The target is a 4'-phosphopantetheinyl transferase family protein from Hyphomicrobiales.

Target sequence: MSRADRAPLWPFGVVGSISHSLSECGAVAGRSSSVLALGLDIEDDEPLGADLLPIICTPTEMERSGSSSRFGPKLIFVIKEAVYKSSAPSTGAFLDFQDVCVRTNDESGSFEAEIGNSEKPMSFGSRTINGIYLPFAGGIIALAARFR

Starting antibody Fv, with heavy (HC) and light (LC) chains each numbered sequentially: VH: DVQLQESGPSLVKPSQTLSLTCSVTGDSVSLFPQSWIRKFPGNRLEYMGYVDHDGDTNYNPSLKSRISITRDTSKNQYYLDLNSVTTEDTATYYCANRGPRYWGQGTLVTVSA VL: DIVLTQSPATLSVTPGNSVSLSCRASQSVDDLLHWYQQKSHESPRLLIKAADELLSGIPSRFSGSGSGTDFTLSINSVETEDFGMYFCQQFFEDTATFGGGTKLEIK

This is the structural model for those sequences.
């Protein structure tokens, strides 16, 4: 896959997402009859810069990450990017990282992302997006899925 | 405070490439989609395309053969190249990010012989 | 390609009166329709995202409604600073499109 390519036009009845890191690329597809949207993110495992932590992670996520997470804030970043892409291009592009709170289950490799807007009464309240993540040699992959 | 600032030439000749730079402060081009939008005389807005946090691009189909959006994460900048311009490309060009949420001040580019 | 049609093209109003601006999409965009304001010599400003979510710092006299193909931006008791251009934008598909705009002007 060329880095210059746009996301392809998906065939009728198909939704999908494409992602790449420096060393890997991937794609995922699903039937649009069952899947509303998909978001795939692949990142290397290079740690986030310390100055990015308070931008990307909520205070709650920082507490959890400091006490028990094997993958730390980098995993939170990868999950949030996958979540944004599953909402993308429209809803995810407007969300700040602080509007999303991620909870992971290391045994299952699953996550739950809660989306909320604390500035006003929510027209859609807290929204939950679920997915899975998988560490691999040199990186982390996350997949967020929204089902019909 | 997030600030975006366009820079580049204000006059370009037909058939040349229009090249613009967006400098971003208070935000990171590696975290959010970075886009270019233009406003034609007569107040019509056109979304030109974006580059996402992975460096993947998505372009307006009407521009796809002529447009390139690239970035330099070390400089916190991203760029527009629009090839083979005509007088119909005369517009105010905005850089913007997050869907867009934040906009630059805009720069008028005139394409004229 | 999703076409957004805004009406009216120009809307003249006396300050203090209320107005509604229409945006119609050529196909459903669910609630992924956003509203921007652009005053003379300024950059566009996001007012409302996702049909009805008012951005922080935007006066409460602005509100949005609609879903699917028909959307409305309402301004209760228009103030002099509200005059300018209003654009709807969809970002449901891979690329965004804008409506043609409604010019709000003093009557």
């Amino acid at each position: 896959m060329s880095r210059a390519d746009r996301a392809p036009l998906w065939p009728f009845g198909v939704v999908g997402s494409i992602s790449h890191s420096l060393s890997e690329c991937g794609a995922v597809a699903g039937r649009s009859s069952s899947v509303l949207a998909l978001g795939l993110d692949i990142e290397d495992d290079e740690p986030l810069g310390a100055d990015l932590l308070p931008i990307i992670c909520t205070p709650t996520e920082m507490e959890r990450s400091g006490s028990s997470s094997r993958f730390g804030p980098k995993l939170i970043f990868v999950i949030k990017e996958a979540v944004y892409k599953s909402s993308a291009p429209s809803t995810g592009a407007f969300l700040d990282f602080q509007d999303v709170c991620v909870r992971t289950n290391d045994e299952s490799g699953s996550f739950e992302a809660e989306i909320g807007n604390s500035e006003k009464p929510m027209s859609f309240g807290s929204r939950t997006i679920n997915g899975i993540y998988l560490p691999f040699a040199g990186g982390i992959i996350a997949l967020a899925a929204r089902f019909r | 405070d997030v600030q975006l600032q366009e820079s580049g030439p204000s006059l370009v000749k037909p058939s040349q490439t229009l090249s613009l730079t967006c400098s971003v402060t208070g935000d990171s081009v590696s975290l959010f989609p970075q886009s270019w939008i233009r406003k034609f005389p007569g107040n019509r807005l056109e979304y030109m395309g974006y580059v996402d946090h992975d460096g993947d691009t998505n372009y307006n189909p009407s521009l796809k053969s002529r447009i390139s959006i690239t970035r330099d994460t070390s400089k916190n900048q991203y760029y527009l190249d629009l090839n083979s311009v005509t007088t119909e490309d005369t517009a105010t060009y905005y850089c913007a990010n997050r869907g867009p949420r934040y906009w630059g001040q805009g720069t008028l580019v005139t394409v004229s012989a | 390609d999703i076409v957004l049609t805004q009406s009216p093209a120009t809307l003249s109003v006396t300050p203090g009166n209320s107005v509604s601006l229409s945006c119609r999409a050529s196909q459903s965009v669910d609630d992924l329709l956003h509203w921007y304001q652009q005053k003379s010599h300024e950059s566009p400003r996001l007012l409302i995202k996702a049909a009805d979510e008012l951005l922080s710092g935007i006066p409460s006299r602005f509100s949005g409604s609609g879903s699917g193909t028909d959307f409305t931006l309402s301004i209760n008791s228009v103030e002099t600073e509200d005059f300018g251009m209003y654009f709807c934008q969809q970002f449901f598909e891979d690329t965004a499109t804008f409506g043609g705009g409604t010019k709000l002007e003093i009557k």

Every structure and binding outcome described here was computed, not measured.

## Variant 1: HC H53N

HC H53N replaced a histidine that hydrogen-bonded to the target's D41, E43 and E81. Predicted affinity fell, and the variant could not be placed reliably on the target. The shorter asparagine probably could not span this acidic cluster.

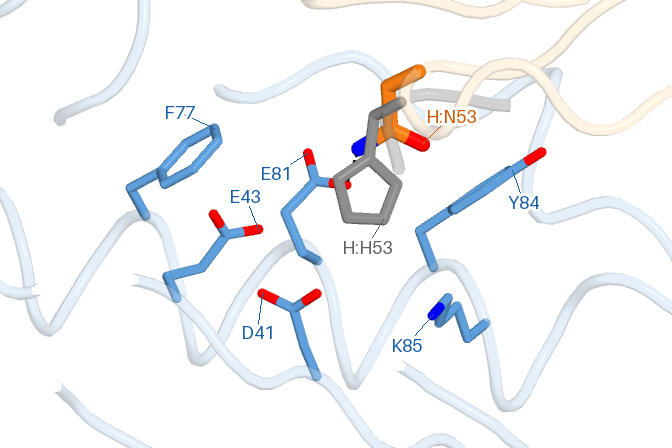
HC H53N, with the old side chain gray, the new one orange and target residues, including D41, E43 and E81, blue. Here and below, any dashes link polar atoms that lie close in one sampled model; the text goes by what most predictions agree on, which may be fewer bonds.

## Variant 2: HC L31I + LC L32R

HC L31 rested against target I56, F77 and F97, while LC L32 grazed target S90 and T91. With isoleucine and arginine in their places, the variant ranked higher and became the parent.

HC I31 met target L52, F77 and F97, LC R32 hydrogen-bonded to target T91, and HC F32 picked up target I55. A better hydrophobic fit, the new hydrogen bond or both may have helped.

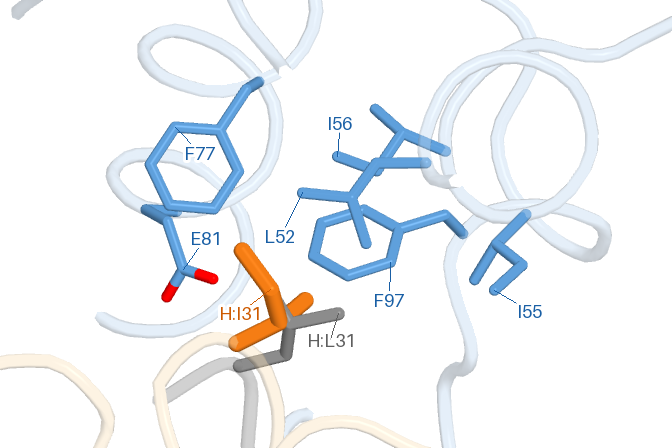
HC L31I among target L52, I56, F77 and F97.

## Variant 3: HC I31T + Y50F + R101H

HC I31 sat on the target's hydrophobic patch, HC Y50 had no stable contact, and HC R101 brushed target D96. Mutating all three lowered predicted affinity and left the binding mode uncertain. A small, polar threonine plausibly suited the patch less well, though its effect was not isolated.

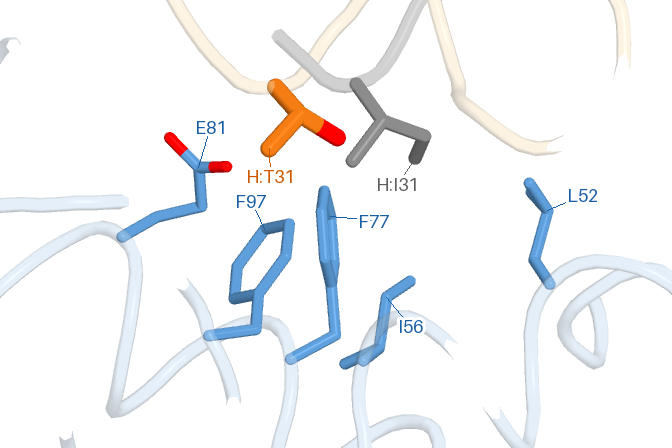
HC I31T near target L52, F77 and F97.

## Variant 4: LC H34K + D52G

In the parent, LC H34 lay against target F94 and LC D52 formed a salt bridge with target K120. The variant ranked far lower, with no dependable model of the complex. Losing the bridge and putting a charge beside an aromatic ring could each have been costly.

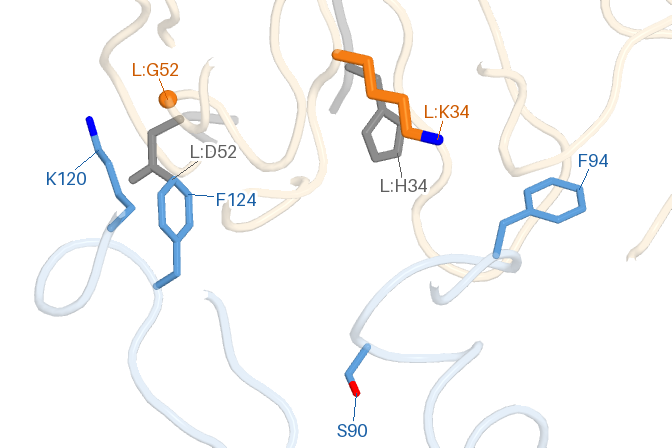
LC H34K + D52G with target F94 and K120.

## Variant 5: HC I31Y + LC R32H + LC Q89S

These mutations replaced HC I31 on the hydrophobic patch, LC R32 at target T91, and LC Q89, which skimmed target F94. Predicted affinity fell.

The antibody shifted: HC Y31 reached target L48 but lost F97, LC H32 lacked the hydrogen bond to target T91, and LC S89 made no lasting contact. Tyrosine may have been too bulky for the original fit.

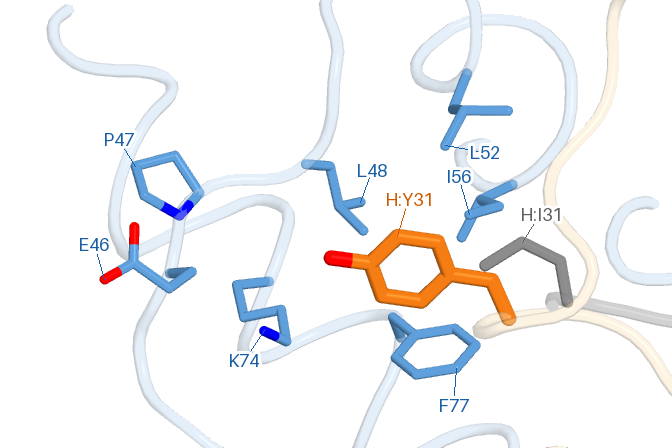
HC I31Y beside target L48, L52 and F77.

## Variant 6: HC Y50M + LC R32K

Methionine replaced the unengaged HC Y50, and lysine replaced LC R32, the partner of target T91. Predicted affinity held about level, and the parent stayed.

HC M50 also found no partner, while LC K32 only brushed target T91 and its surroundings. The arginine's hydrogen bond therefore seemed dispensable.

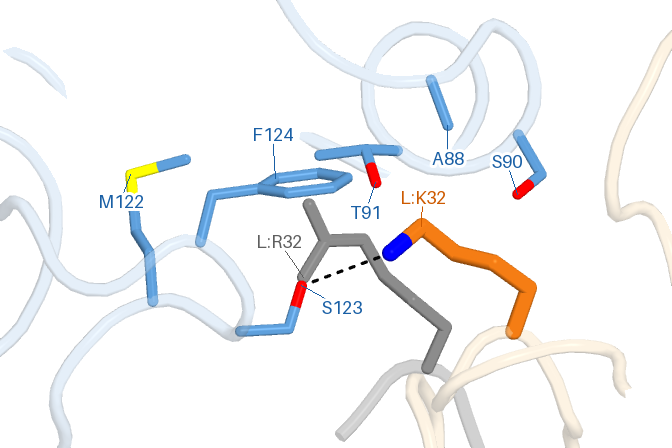
LC R32K near target A88, S90, T91 and S123.

## Variant 7: HC G99P + LC K49N + LC F91L

HC G99 shared a backbone hydrogen bond with target A93. LC K49 touched target F94 and paired with D99, and LC F91 covered target A93 and F94. Predicted affinity fell sharply when all three changed, and no clear binding mode emerged. Proline cannot donate a backbone hydrogen bond and asparagine cannot form a salt bridge, so several attachments may have failed together.

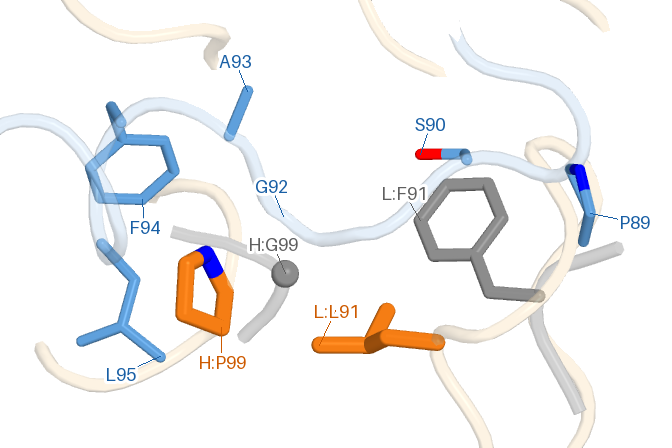
HC G99P + LC F91L around target A93 and F94.

## Variant 8: HC P33Y + LC F91I

HC P33 had no regular contact, whereas LC F91 leaned on target A93 and F94. This pair of mutations ranked far higher and was carried forward.

The antibody repositioned, with HC Y33 against target G92 and A93, and LC I91 against target F94. HC Y50 and LC A96 joined them on the same loop. Enclosing it more fully probably helped, although neither mutation can take sole credit.

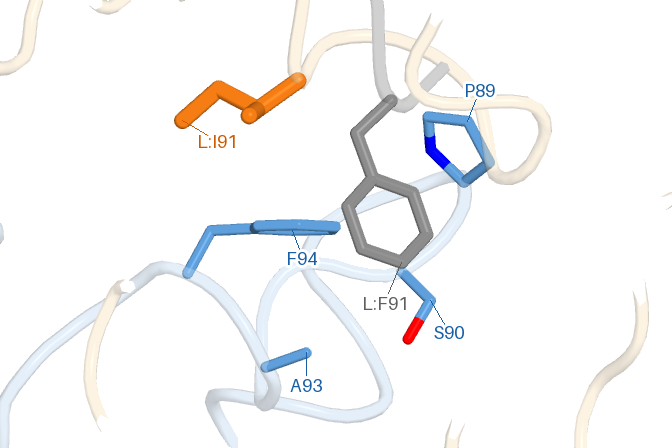
LC F91I beside target A93 and F94.

## Variant 9: HC D54R + Y59L

HC D54 made a backbone hydrogen bond with target H20 and sat near the like-charged D41 and E43. HC Y59 contacted target D5 and R6. The variant ranked far lower.

HC R54 formed salt bridges with both target acids but approached the positive K85. HC L59 lost its contacts, and HC G99 its backbone bond. These costs apparently outweighed the new bridges.

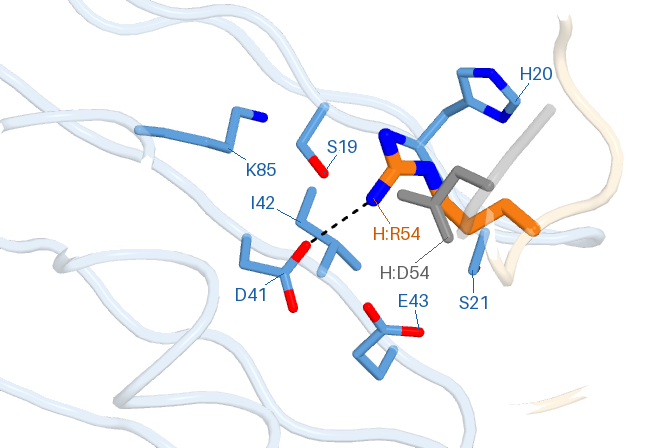
HC D54R among target H20, D41, E43 and K85.

## Variant 10: HC H53R + T57Y

HC H53 engaged the target's acidic cluster, and HC T57 hydrogen-bonded to the backbone of target D5 and R6. Replacing both sent predicted affinity steeply down.

In a shifted complex, HC R53 bridged to target E43 and E81 but lost D41, while HC Y57 simply rested on target R6. Complementary charge seemingly could not make up for the lost hydrogen bonds.

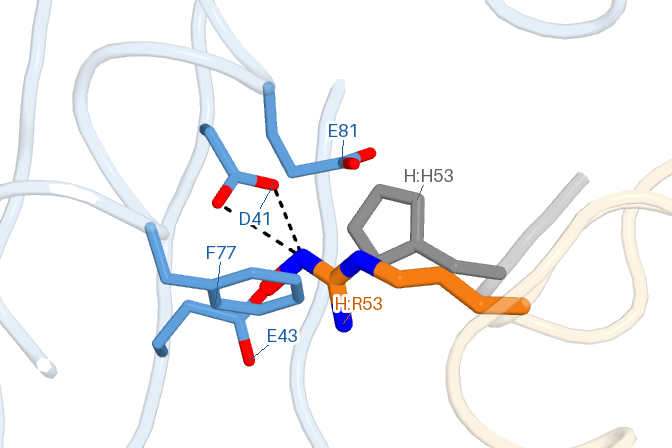
HC H53R facing target D41, E43 and E81.

## Variant 11: HC D56L + LC E53S

HC D56 grazed target H20, and LC E53 lay near the similarly charged target D99. Removing both acids left the ranking about unchanged, so the parent was kept.

HC L56 met target D5 and I18, HC T57 gained a backbone bond with target A7, and LC S53 removed the like-charge pairing. The contacts do not explain why no gain followed.

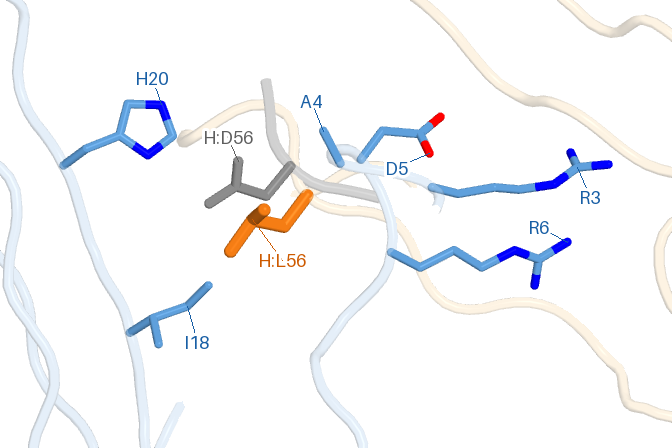
HC D56L near target D5, I18 and H20.

## Variant 12: LC A50Y + D52N

Both original residues held target K120, LC A50 through a backbone hydrogen bond and LC D52 through a salt bridge. The variant ranked lower.

LC Y50 hydrogen-bonded to target D99 and the F94 backbone. However, LC N52 touched target K120 without a salt bridge, and HC G99 lost its bond to target A93, which may have cost more than the tyrosine added.

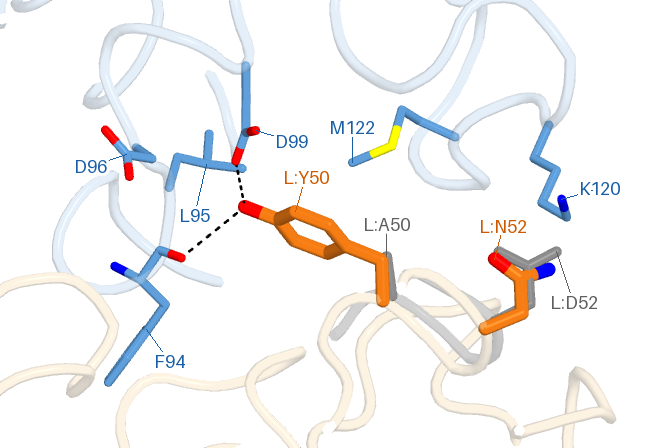
LC A50Y + D52N with target F94, D99 and K120.

## Variant 13: HC I31D

HC I31D put an acid where isoleucine had touched target L52, F77 and F97. Predicted affinity fell sharply, and the antibody's placement became uncertain. Burying a charge among hydrophobic side chains was the likely penalty.

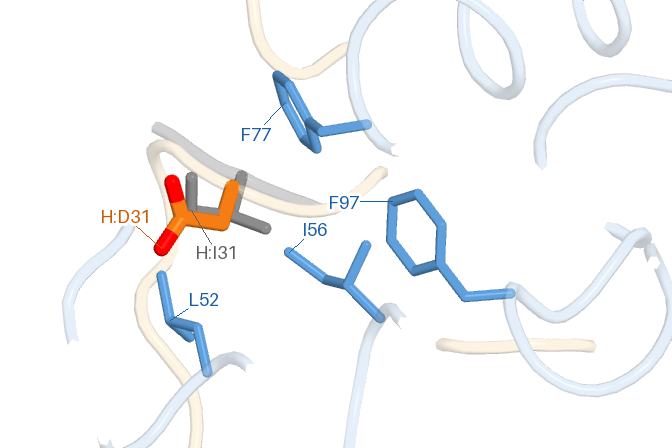
HC I31D beside target L52, F77 and F97.

## Variant 14: HC F32G

HC F32G removed a ring that lay against target I55 and F97. Predicted affinity rose, making this the new parent.

The antibody resettled, and HC G32 made a backbone hydrogen bond to target E81. HC I31 gained target I56 and HC R98 pressed against target D96 and F97, although HC G99 lost its backbone bond. Removing the ring probably let its neighbors fit more closely.

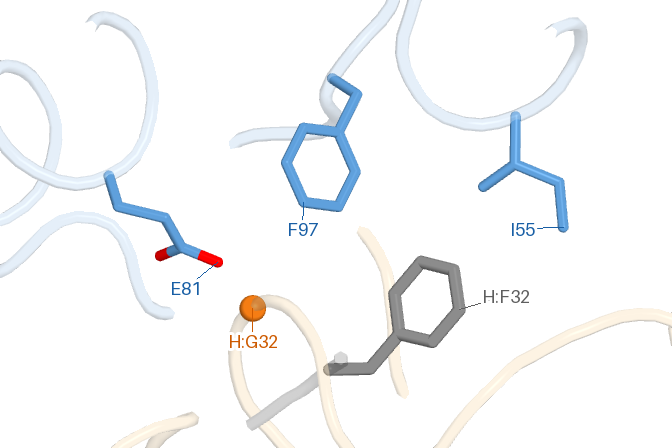
HC F32G with target I55, E81 and F97.

## Variant 15: HC I31L + N58D

HC I31 now contacted target L52, I56, F77 and F97, while HC N58 had no consistent partner. The double mutation ranked far lower.

HC L31 kept the same partners, and HC D58 added a salt bridge to target R6 and a hydrogen bond to S90. These contacts leave the drop unexplained.

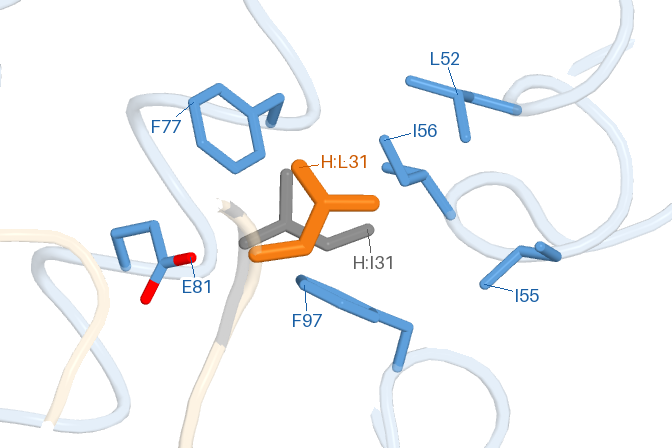
HC I31L among target L52, I56, F77 and F97.

## Variant 16: HC D54E + LC K49R + LC D94L

HC D54 paired with target K85 but lay near D41 and E43. LC K49 bridged to target D99, and LC D94 skimmed target S90. The variant ranked higher and became the parent.

HC E54 kept its bridge, hydrogen-bonded to target S19 and the H20 backbone, and no longer crowded E43. LC R49 kept its bridge while packing against target D99, LC L94 stayed peripheral, and HC R101 settled against target D96. Longer side chains of unchanged charge may have reached their partners better.

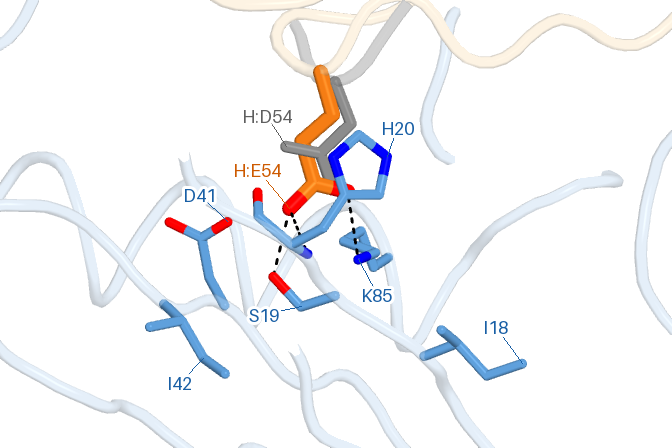
HC D54E near target S19, H20, D41 and K85.

## Variant 17: LC R32F

LC R32F replaced an arginine that hydrogen-bonded to target T91 but sat near the positive R146. Predicted affinity hardly moved, and the mutation was not kept. LC F32 lay against target R127 instead, so new packing and less repulsion perhaps offset the lost bond.

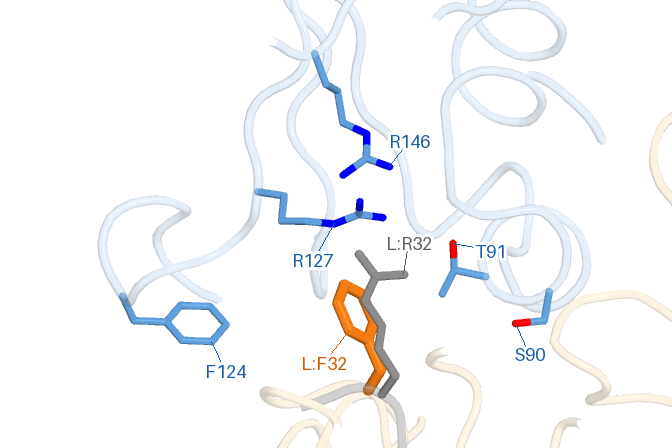
LC R32F with target T91, R127 and R146.

## The final design

Variant 16 was the best overall and ranked far higher than the start, with a confidently predicted interface. It carried HC L31I + F32G + P33Y + D54E and LC L32R + K49R + F91I + D94L.

Final sequence: VH: DVQLQESGPSLVKPSQTLSLTCSVTGDSVSIGYQSWIRKFPGNRLEYMGYVDHEGDTNYNPSLKSRISITRDTSKNQYYLDLNSVTTEDTATYYCANRGPRYWGQGTLVTVSA VL: DIVLTQSPATLSVTPGNSVSLSCRASQSVDDRLHWYQQKSHESPRLLIRAADELLSGIPSRFSGSGSGTDFTLSINSVETEDFGMYFCQQIFELTATFGGGTKLEIK

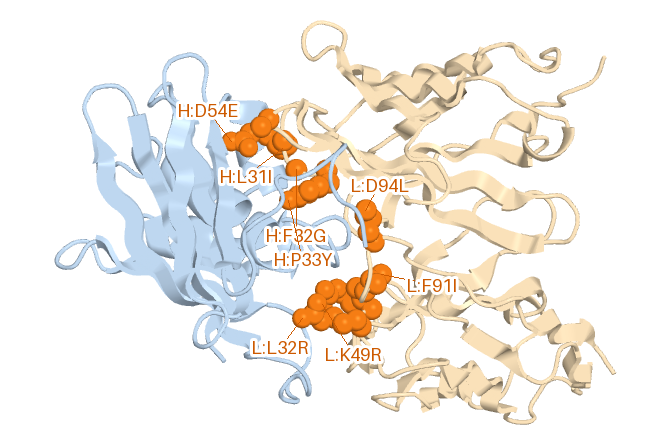
The final complex, with the target pale blue, the binder pale orange and side chains that differ from the start as orange spheres.

## What this target wants

The predictions favored isoleucine at HC 31 on the target's L52, I56, F77 and F97 patch, with glycine beside it at HC 32. At the target's D41, E43 and E81 cluster they favored histidine at HC 53, next to a glutamate at HC 54 reaching target S19, H20 and K85.

The target loop around A93 and F94 was best served by an aromatic at HC 33 and a branched hydrophobic residue at LC 91. Arginines at LC 49, HC 98 and HC 101 complemented target D96 and D99, while LC 32 tolerated arginine, lysine or phenylalanine. Many of these preferences came from combined mutations and remain tentative.

The predictions argued against an acid at HC 31 and asparagine at HC 53. Less directly, they disfavored threonine, tyrosine or even leucine at HC 31, arginine at HC 53 or 54, proline at HC 99, and losing the acid at LC 52. Added salt bridges did not reliably raise predicted affinity, so fit appeared to matter as much as charge.